A lone proline, the only loop residue in this site on the terminase, sits where a helical surface meets a group of strands. The binder is a 92-residue minibinder that lays two helices across all three elements. Every structure described here is computed, and every effect on binding is a prediction, not a measurement.

Target sequence: MKNDKYLKDKLTKNQIKKINETEDYLTSQIDKENNVEVEKVERYINLLRLFYALDVYIEQSGPITIVKNASQEFVKANPAIAEKNKVSGSLLALEKSFHLDKKAEERRKLEQAKGPDLT

Starting binder: SYEELLEAIKAIAQMVSQGNNARLDLKDVKQLVEAVKRMIKDEESKDDLKEIDKMLKEAEETDDDDELIDKMMKLLNKMISLAKKKIKKANQ

Folding the sequences together gives this model.
């Protein structure tokens, strides 16, 4: 797994709690008989674990490395930042695929039917 | 190089804009400010660096996470503007 170096550090107890709560929530929103949806939840949770592991890695390693060479200074961003941004994009894509915003929109449309002058 | 600094600022700005952990992100932004101050020391940038220090202090004193995110984004955009100005000057 190309991200193995980021997965060596322990997640915080709060991060683990958030992972478990998110898994419980997403599982409640899917058809448990639909293996594609079950696999999407598992994929989301694996990415979320990686996302939090990247947070831990960045905090321990720092966001910036400055390399001095004689009178020159070179700046390098921690490559984990770029990986975290990529993982965040994948998480967002999976979130949309669960259609949670469509479910929330359907609830809002029901509420609007009670008060049709909403803008 | 200033281009590398600009890329680092942009990566951190993208991370902060997601709003997942404002207090953790503030630590990274503070280290980024120190990197900017280390690489940009010319007299023409002095006022910009003073403003950046002021903006960081205001962010550190902010208790509300949403306000903190907004202040960090303004600070990051200021640092982006400064880095871009240095890149233009270096290319002259």
């Amino acid at each position: 797994m190309k991200n193995d170096k980021y997965l060596k550090d322990k997640l915080t107890k709060n991060q683990i709690k958030k992972i478990n709560e998110t898994e419980d929530y997403l599982t409640s929103q899917i058809d448990k008989e639909n293996n594609v949806e079950v696999e999407k939840v598992e994929r989301y949770i694996n990415l979320l674990r990686l996302f939090y592991a990247l947070d831990v890695y960045i905090e321990q390693s720092g966001p910036i490395t400055i390399v001095k060479n004689a009178s020159q200074e070179f700046v390098k961003a921690n490559p984990a930042i770029a990986e975290k941004n990529k993982v965040s994009g994948s998480l967002l894509a999976l979130e949309k695929s669960f259609h949670l915003d469509k479910k929330a929109e359907e609830r809002r449309k029901l509420e609007q039917a009670k008060g049709p002058d909403l803008t | 190089s200033y281009e590398e600094l600009l890329e680092a600022i942009k990566a951190i700005a993208q991370m902060v804009s997601q709003g997942n952990n404002a207090r953790l992100d503030l630590k990274d932004v503070k280290q980024l400010v120190e990197a900017v101050k280390r690489m940009i020391k010319d007299e023409e940038s002095k006022d910009d660096l003073k403003e950046i220090d002021k903006m960081l202090k205001e962010a550190e004193e902010t208790d509300d996470d949403d306000e903190l995110i907004d202040k960090m984004m303004k600070l990051l955009n200021k640092m982006i503007s400064l880095a871009k100005k240095k890149i233009k000057k270096a290319n002259q």

That proline is the target's Pro63. The target's strands supply Ile64, Glu73, Val75 and Ala77, and its helices supply Phe51, the acidic Asp55 and Glu59, and a patch of Ile81, Lys84, Asn85 and Ser88. At the start, the binder's first helix runs from target Val75 to Ser88, and its second returns from Asp55 over Pro63 to Glu73. Each variant is made from the incumbent, the best design so far, and compared with it.

## Variant 1: L32A

L32A is predicted to weaken binding greatly. Leu32, on the binder's second helix, rests against target Ile64, and with alanine there the binder has no reliable placement. Trimming the side chain to a methyl group probably removes hydrophobic packing that holds the helix against the strand. The starting design remains the incumbent.

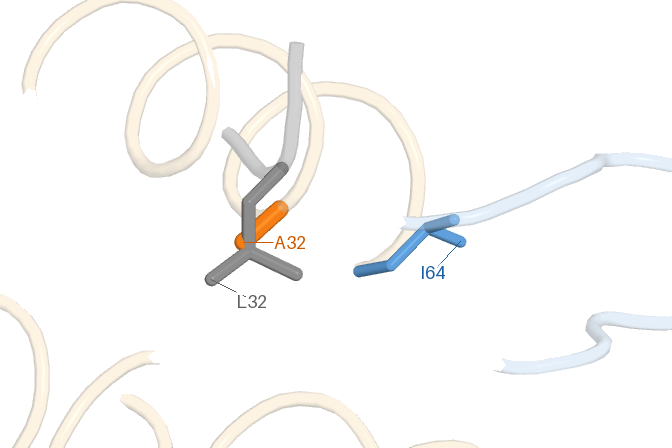
L32A beside target Ile64, with the old side chain in gray, the new one in orange and the target in blue. The close-ups each come from a single predicted structure, whose polar contacts are dashed; the text counts only contacts that most of the models share.

## Variant 2: A11Q+Q31E+M39I

Together, A11Q+Q31E+M39I are predicted to strengthen binding, and this variant becomes the incumbent. Each position keeps its partner: binder residue 11 hydrogen-bonds through its backbone to target Asn85, residue 31 lies against target Pro63, and residue 39 against target Val75. These contacts do not explain the gain, and no single mutation can take the credit.

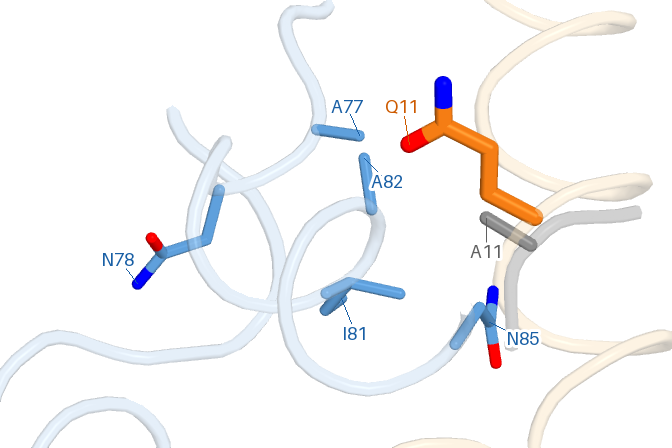
A11Q with target Ala77, Asn78, Ile81, Ala82 and Asn85.

## Variant 3: Q11E+I12V+E31K

The combination Q11E+I12V+E31K is predicted to weaken binding sharply and is dropped. In the incumbent these positions meet target Asn85, Ile81 and Pro63, respectively, but the variant cannot be placed with confidence. It adds one charge, reverses another and shortens a hydrophobic side chain, and any of these could contribute.

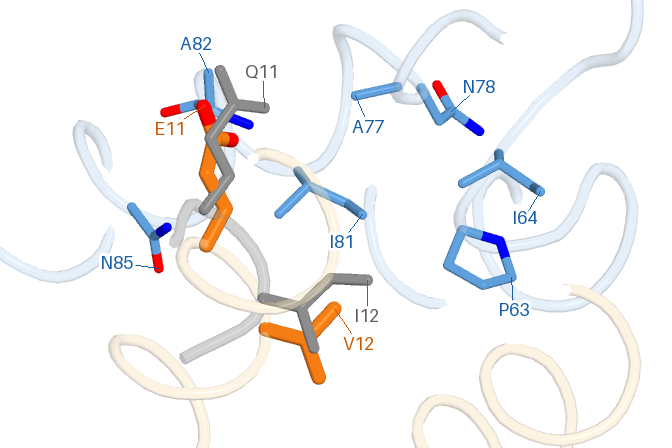
Q11E and I12V among target residues including Pro63, Ile64, Ile81 and Asn85.

## Variant 4: N20I

With N20I, binding is predicted to weaken, so Asn20 stays. This binder loop position touches target Phe51 with either side chain. Elsewhere, binder Glu4 gains a hydrogen bond to the backbone of target Val75, and binder Asp25 a salt bridge with target Lys84. The contacts leave the loss unexplained, though a β-branched residue may suit the loop less well than asparagine, which is common in turns.

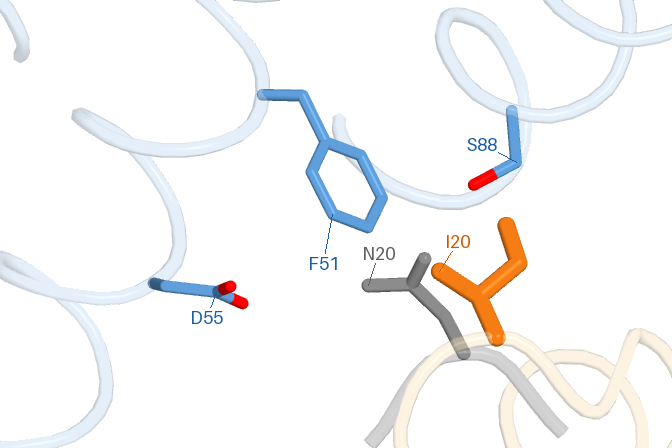
N20I with target Phe51, Asp55 and Ser88.

## Variant 5: E31M

E31M is predicted to weaken binding and is not kept. Methionine retains the contact with target Pro63 and also reaches Glu59, but the binder shifts. Its Ser1 and Glu4 gain contacts around target Val75 and Lys76, while its Ala8 leaves target Ala77 and its Gln11 and Met15 lose their backbone hydrogen bonds to target Asn85. The shift seems to cost the first helix more than it returns.

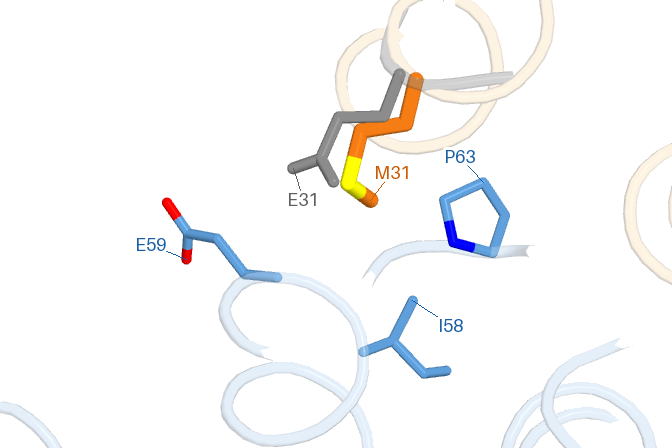
E31M near target Ile58, Glu59 and Pro63, with the old binder superimposed on the new pose.

## Variant 6: I12V

On its own, I12V is predicted to weaken binding. Binder Ile12 sits against target Ile81, whereas valine, one carbon smaller, only grazes Ile81 and Pro63. The extra reach appears useful, and Ile12 stays. The loss is smaller than in variant 3, suggesting that one or both charge changes added to the damage there.

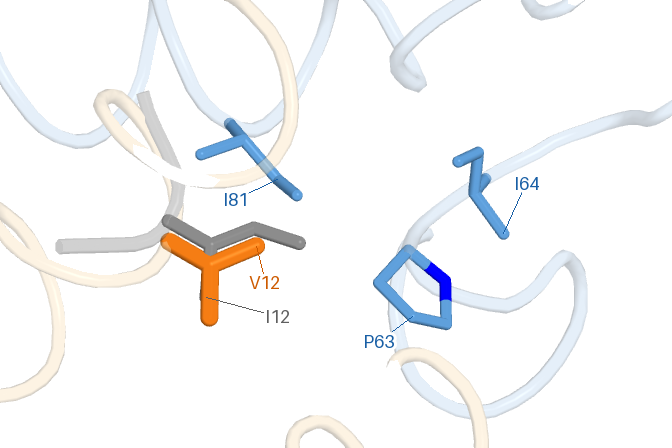
I12V with target Pro63, Ile64 and Ile81.

## Variant 7: A8Y+M15Q+Q18K

For A8Y+M15Q+Q18K, the prediction is much weaker binding, and the incumbent stands. Before the change, binder Ala8 meets target Ala77, Met15 lies across target Ile81 and Lys84, and Gln18 hydrogen-bonds to target Ser88. Afterward, no dependable arrangement emerges. Added bulk, lost hydrophobicity and a new charge are all plausible causes that this variant cannot separate.

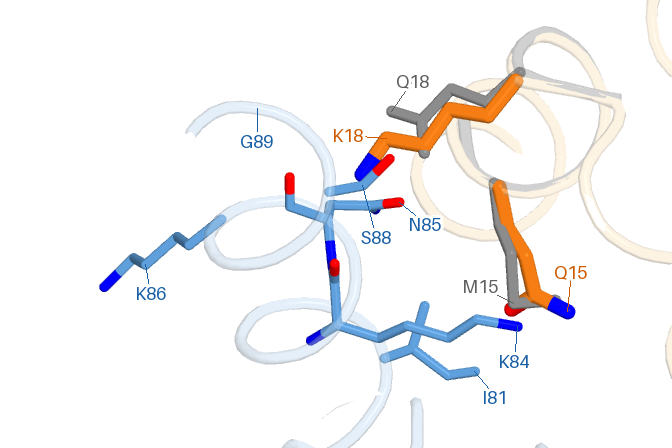
M15Q and Q18K near target Ile81, Lys84, Asn85 and Ser88, with the variant superimposed on the earlier pose.

## Variant 8: L24Y

L24Y is predicted to weaken binding. Leu24, on the binder's second helix, lies against target Asp55 and Glu59. Tyrosine keeps the Asp55 contact but replaces the packing against Glu59 with a hydrogen bond. A bond that competes with water may be worth less than leucine's fit, even beside acidic residues. Leu24 is retained.

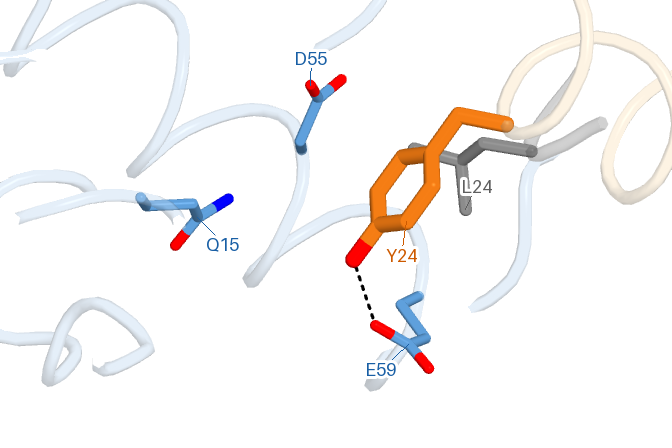
L24Y with the target's Gln15, Asp55 and Glu59.

## Variant 9: Q11R

Binding is predicted to weaken severely with Q11R, which is discarded. Binder Gln11 bonds to target Asn85 through its backbone, which arginine could do in principle, yet the variant has no convincing docked position. The side chain evidently matters too, perhaps because a long, charged group is hard to accommodate so near the target helix.

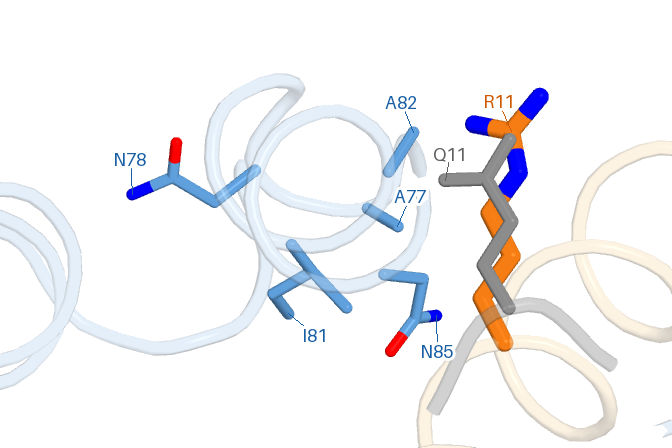
Q11R facing target Ala77, Asn78, Ile81, Ala82 and Asn85.

## Variant 10: A8L

A8L is predicted to weaken binding by a wide margin. Binder Ala8 faces target Ala77, and with leucine the binder's placement becomes uncertain. Opposed alanines allow a close approach that a larger side chain probably blocks, which would also fit the tyrosine in variant 7. Ala8 stays.

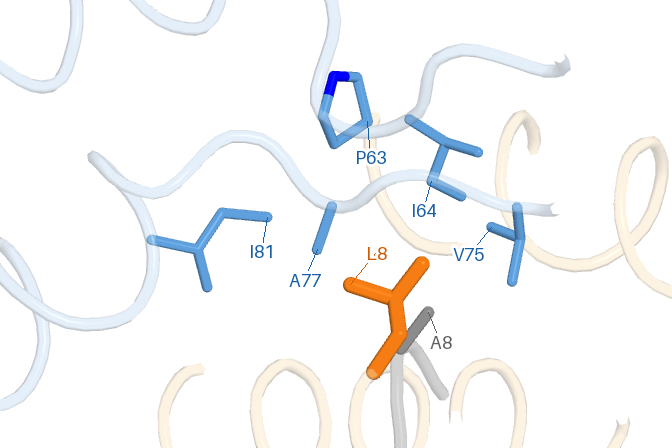
A8L with target Pro63, Ile64, Val75, Ala77 and Ile81.

## Variant 11: Q14L

Q14L leaves predicted binding about the same. Leucine leans on target Asn85 as glutamine does, and binder Asn20 picks up a hydrogen bond to target Ser88. The amide at position 14 seems dispensable, but without a gain the incumbent keeps it.

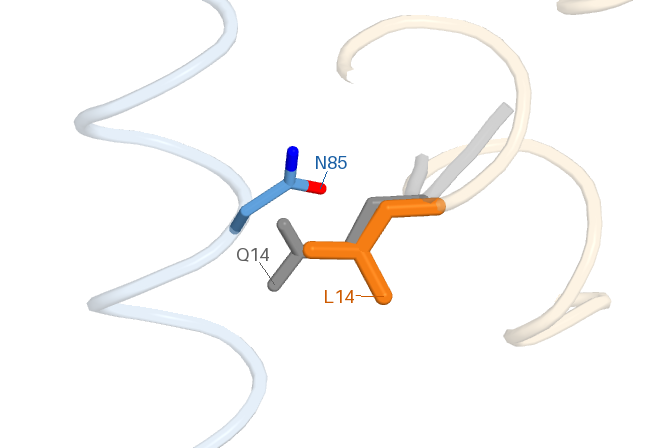
Q14L beside target Asn85.

## Variant 12: K27R

Predicted binding is essentially unchanged by K27R, so Lys27 remains. In the incumbent this binder lysine only brushes target Glu59, while arginine forms a salt bridge with it. The attraction may be offset by the cost of ordering a flexible side chain and displacing water.

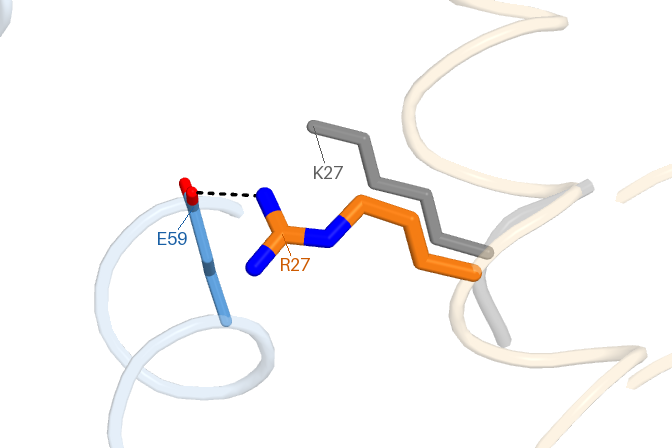
K27R beside target Glu59.

## Variant 13: S1A

S1A is predicted to strengthen binding and is carried forward. The binder's first residue makes only glancing contact with target Glu73 and Phe74, before and after, but binder Glu4 now settles against Phe74. The benefit may be indirect, with alanine subtly changing how the start of the helix meets the strand.

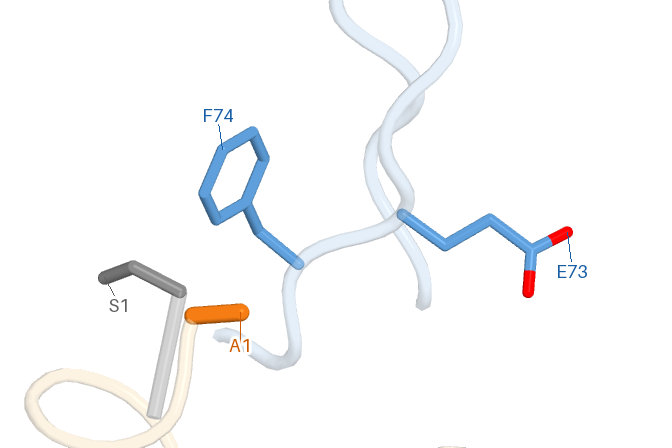
S1A with target Glu73 and Phe74.

## Variant 14: N20D

N20D makes no appreciable difference to predicted binding and is not adopted. Aspartate contacts target Phe51 as asparagine does. Set beside the loss with isoleucine, this suggests that the binder loop prefers a small polar residue of this shape, charged or not.

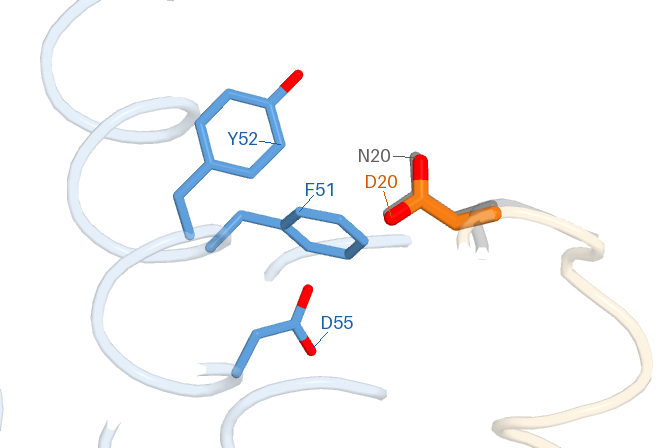
N20D with target Phe51, Tyr52 and Asp55.

## Variant 15: M15F

M15F is predicted to weaken binding greatly, and Met15 stays. The binder's methionine covers target Ile81 and Lys84, and its backbone hydrogen-bonds to Asn85. Phenylalanine touches target Phe51, Lys84 and Asn85 but loses both Ile81 and the hydrogen bond. A rigid ring apparently cannot follow the surface as a flexible chain does.

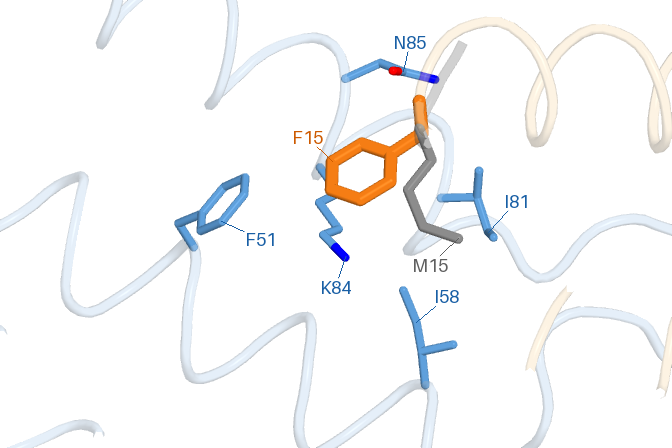
M15F among target Phe51, Ile58, Ile81, Lys84 and Asn85.

## Variant 16: M15K+R38Q+I39V

Far weaker binding is predicted for M15K+R38Q+I39V, which yields no trustworthy complex and is rejected. Lysine puts a charge where binder Met15 meets target Ile81. Glutamine cannot reproduce the salt bridge to target Glu73 made by binder Arg38, which also rests on target Ile66. Valine shortens binder Ile39, which contacts target Glu73 and Val75. Each mutation's share of the loss is unknown.

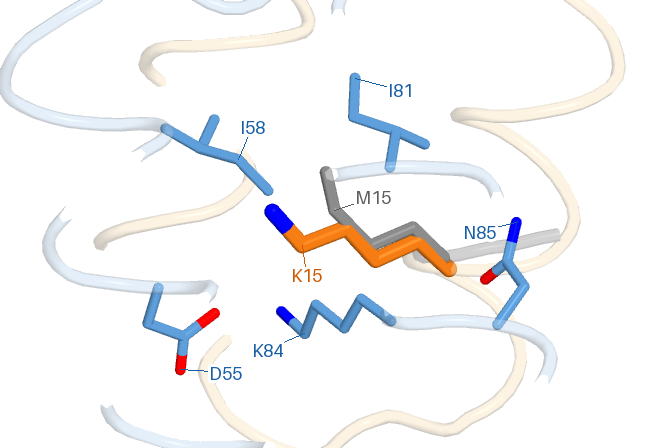
M15K near target Asp55, Ile58, Ile81, Lys84 and Asn85, with the variant superimposed on the earlier pose.

## Variant 17: D28T

With D28T, binding is predicted to strengthen, giving a new incumbent. Both side chains lie against target Pro63, but now binder Ile12 and Leu32 engage target Ile64, and binder Ala35 meets target Val75. Threonine, uncharged and bearing a methyl group, plausibly suits the nonpolar proline ring better and lets both helices sit closer to the strands.

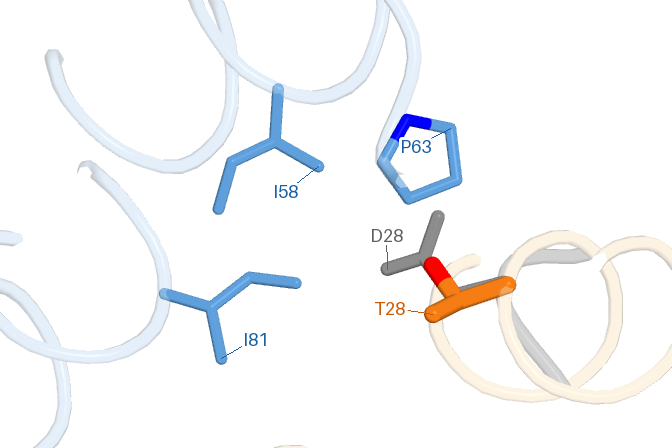
D28T with target Ile58, Pro63 and Ile81.

## Variant 18: Q11L

Q11L is predicted to leave binding roughly level, and Gln11 stays. Leucine preserves the backbone hydrogen bond to target Asn85 and adds contact with Ala82, while binder Gln14 gains a hydrogen bond to Asn85. However, binder Leu24 parts from target Glu59 and binder Ala35 from target Val75, so gains and losses may cancel.

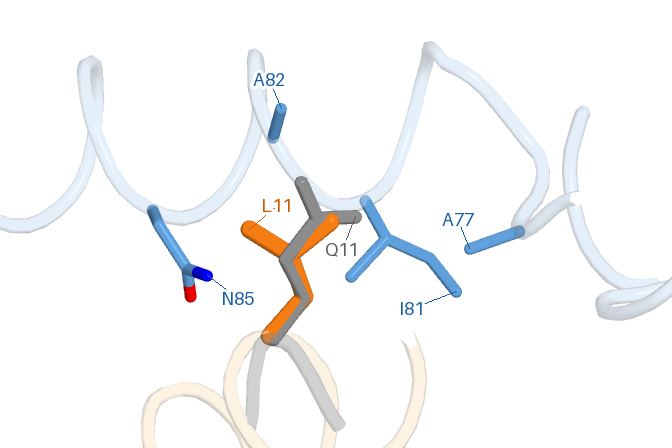
Q11L with target Ala77, Ile81, Ala82 and Asn85.

## Variant 19: M15F

In a binder now carrying S1A+D28T, M15F is again predicted to weaken binding greatly and is not kept. The ring reaches target Phe51 and Lys84, but the Ile81 contact and the backbone hydrogen bond to Asn85 disappear. Binder Ala8 gains contact with target Ala77, and binder Leu24 loses target Glu59. The same local losses in both backgrounds point to a poor fit of the ring itself.

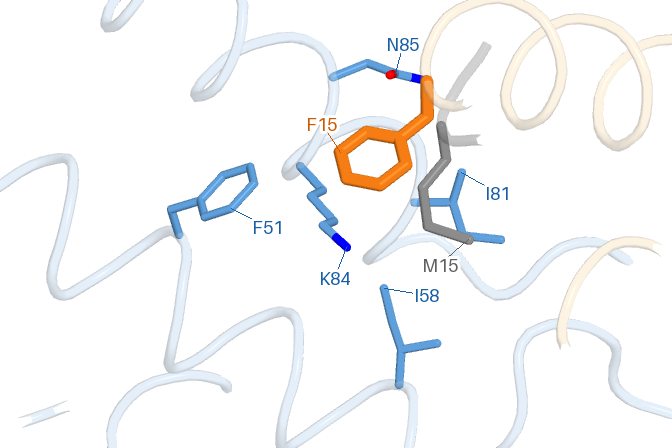
M15F with target Phe51, Ile58, Ile81, Lys84 and Asn85.

## The final design

The best design overall is variant 17, which carries S1A+A11Q+D28T+Q31E+M39I. It is predicted to bind much more strongly than the starting binder, and its interface is modelled with confidence.

Final binder: AYEELLEAIKQIAQMVSQGNNARLDLKTVKELVEAVKRIIKDEESKDDLKEIDKMLKEAEETDDDDELIDKMMKLLNKMISLAKKKIKKANQ

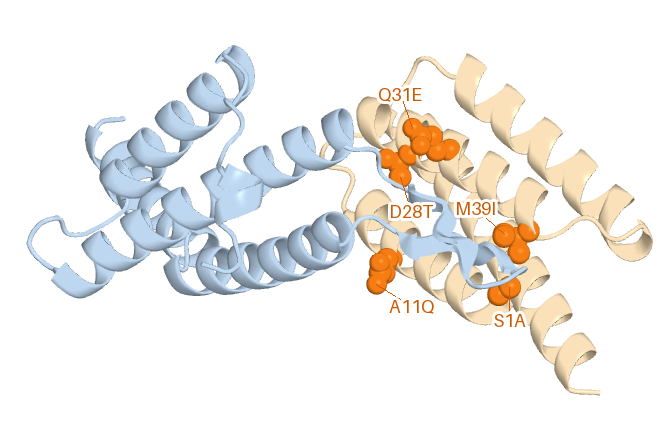
The whole final complex, with the target in pale blue, the binder in pale orange and the side chains that differ from the start as orange spheres.

## What this target wants

The predictions favor a closely fitted hydrophobic center over target Pro63, Ile64 and Ile81. On the binder, that means leucine at 32, isoleucine at 12, a flexible methionine at 15, and threonine in preference to aspartate at 28. They also favor a small residue at 8 and alanine over serine at 1. Position 11, whose backbone bonds to target Asn85, accommodates uncharged glutamine or leucine.

Around that center, the favored binder has asparagine or aspartate at 20, leucine at 24 and glutamate at 31. Its Arg38 and Ile39 cover the target's strands around Glu73, though neither is tested alone. Position 14 accepts glutamine or leucine, and 27 lysine or arginine.

The predictions argue against shortening binder residues 12 or 32, enlarging 8, placing an aromatic ring at 15 or 24, or using arginine at 11, isoleucine at 20 or methionine at 31. They give little reward for an extra hydrogen bond or salt bridge by itself, and favor keeping both helices snug against the target.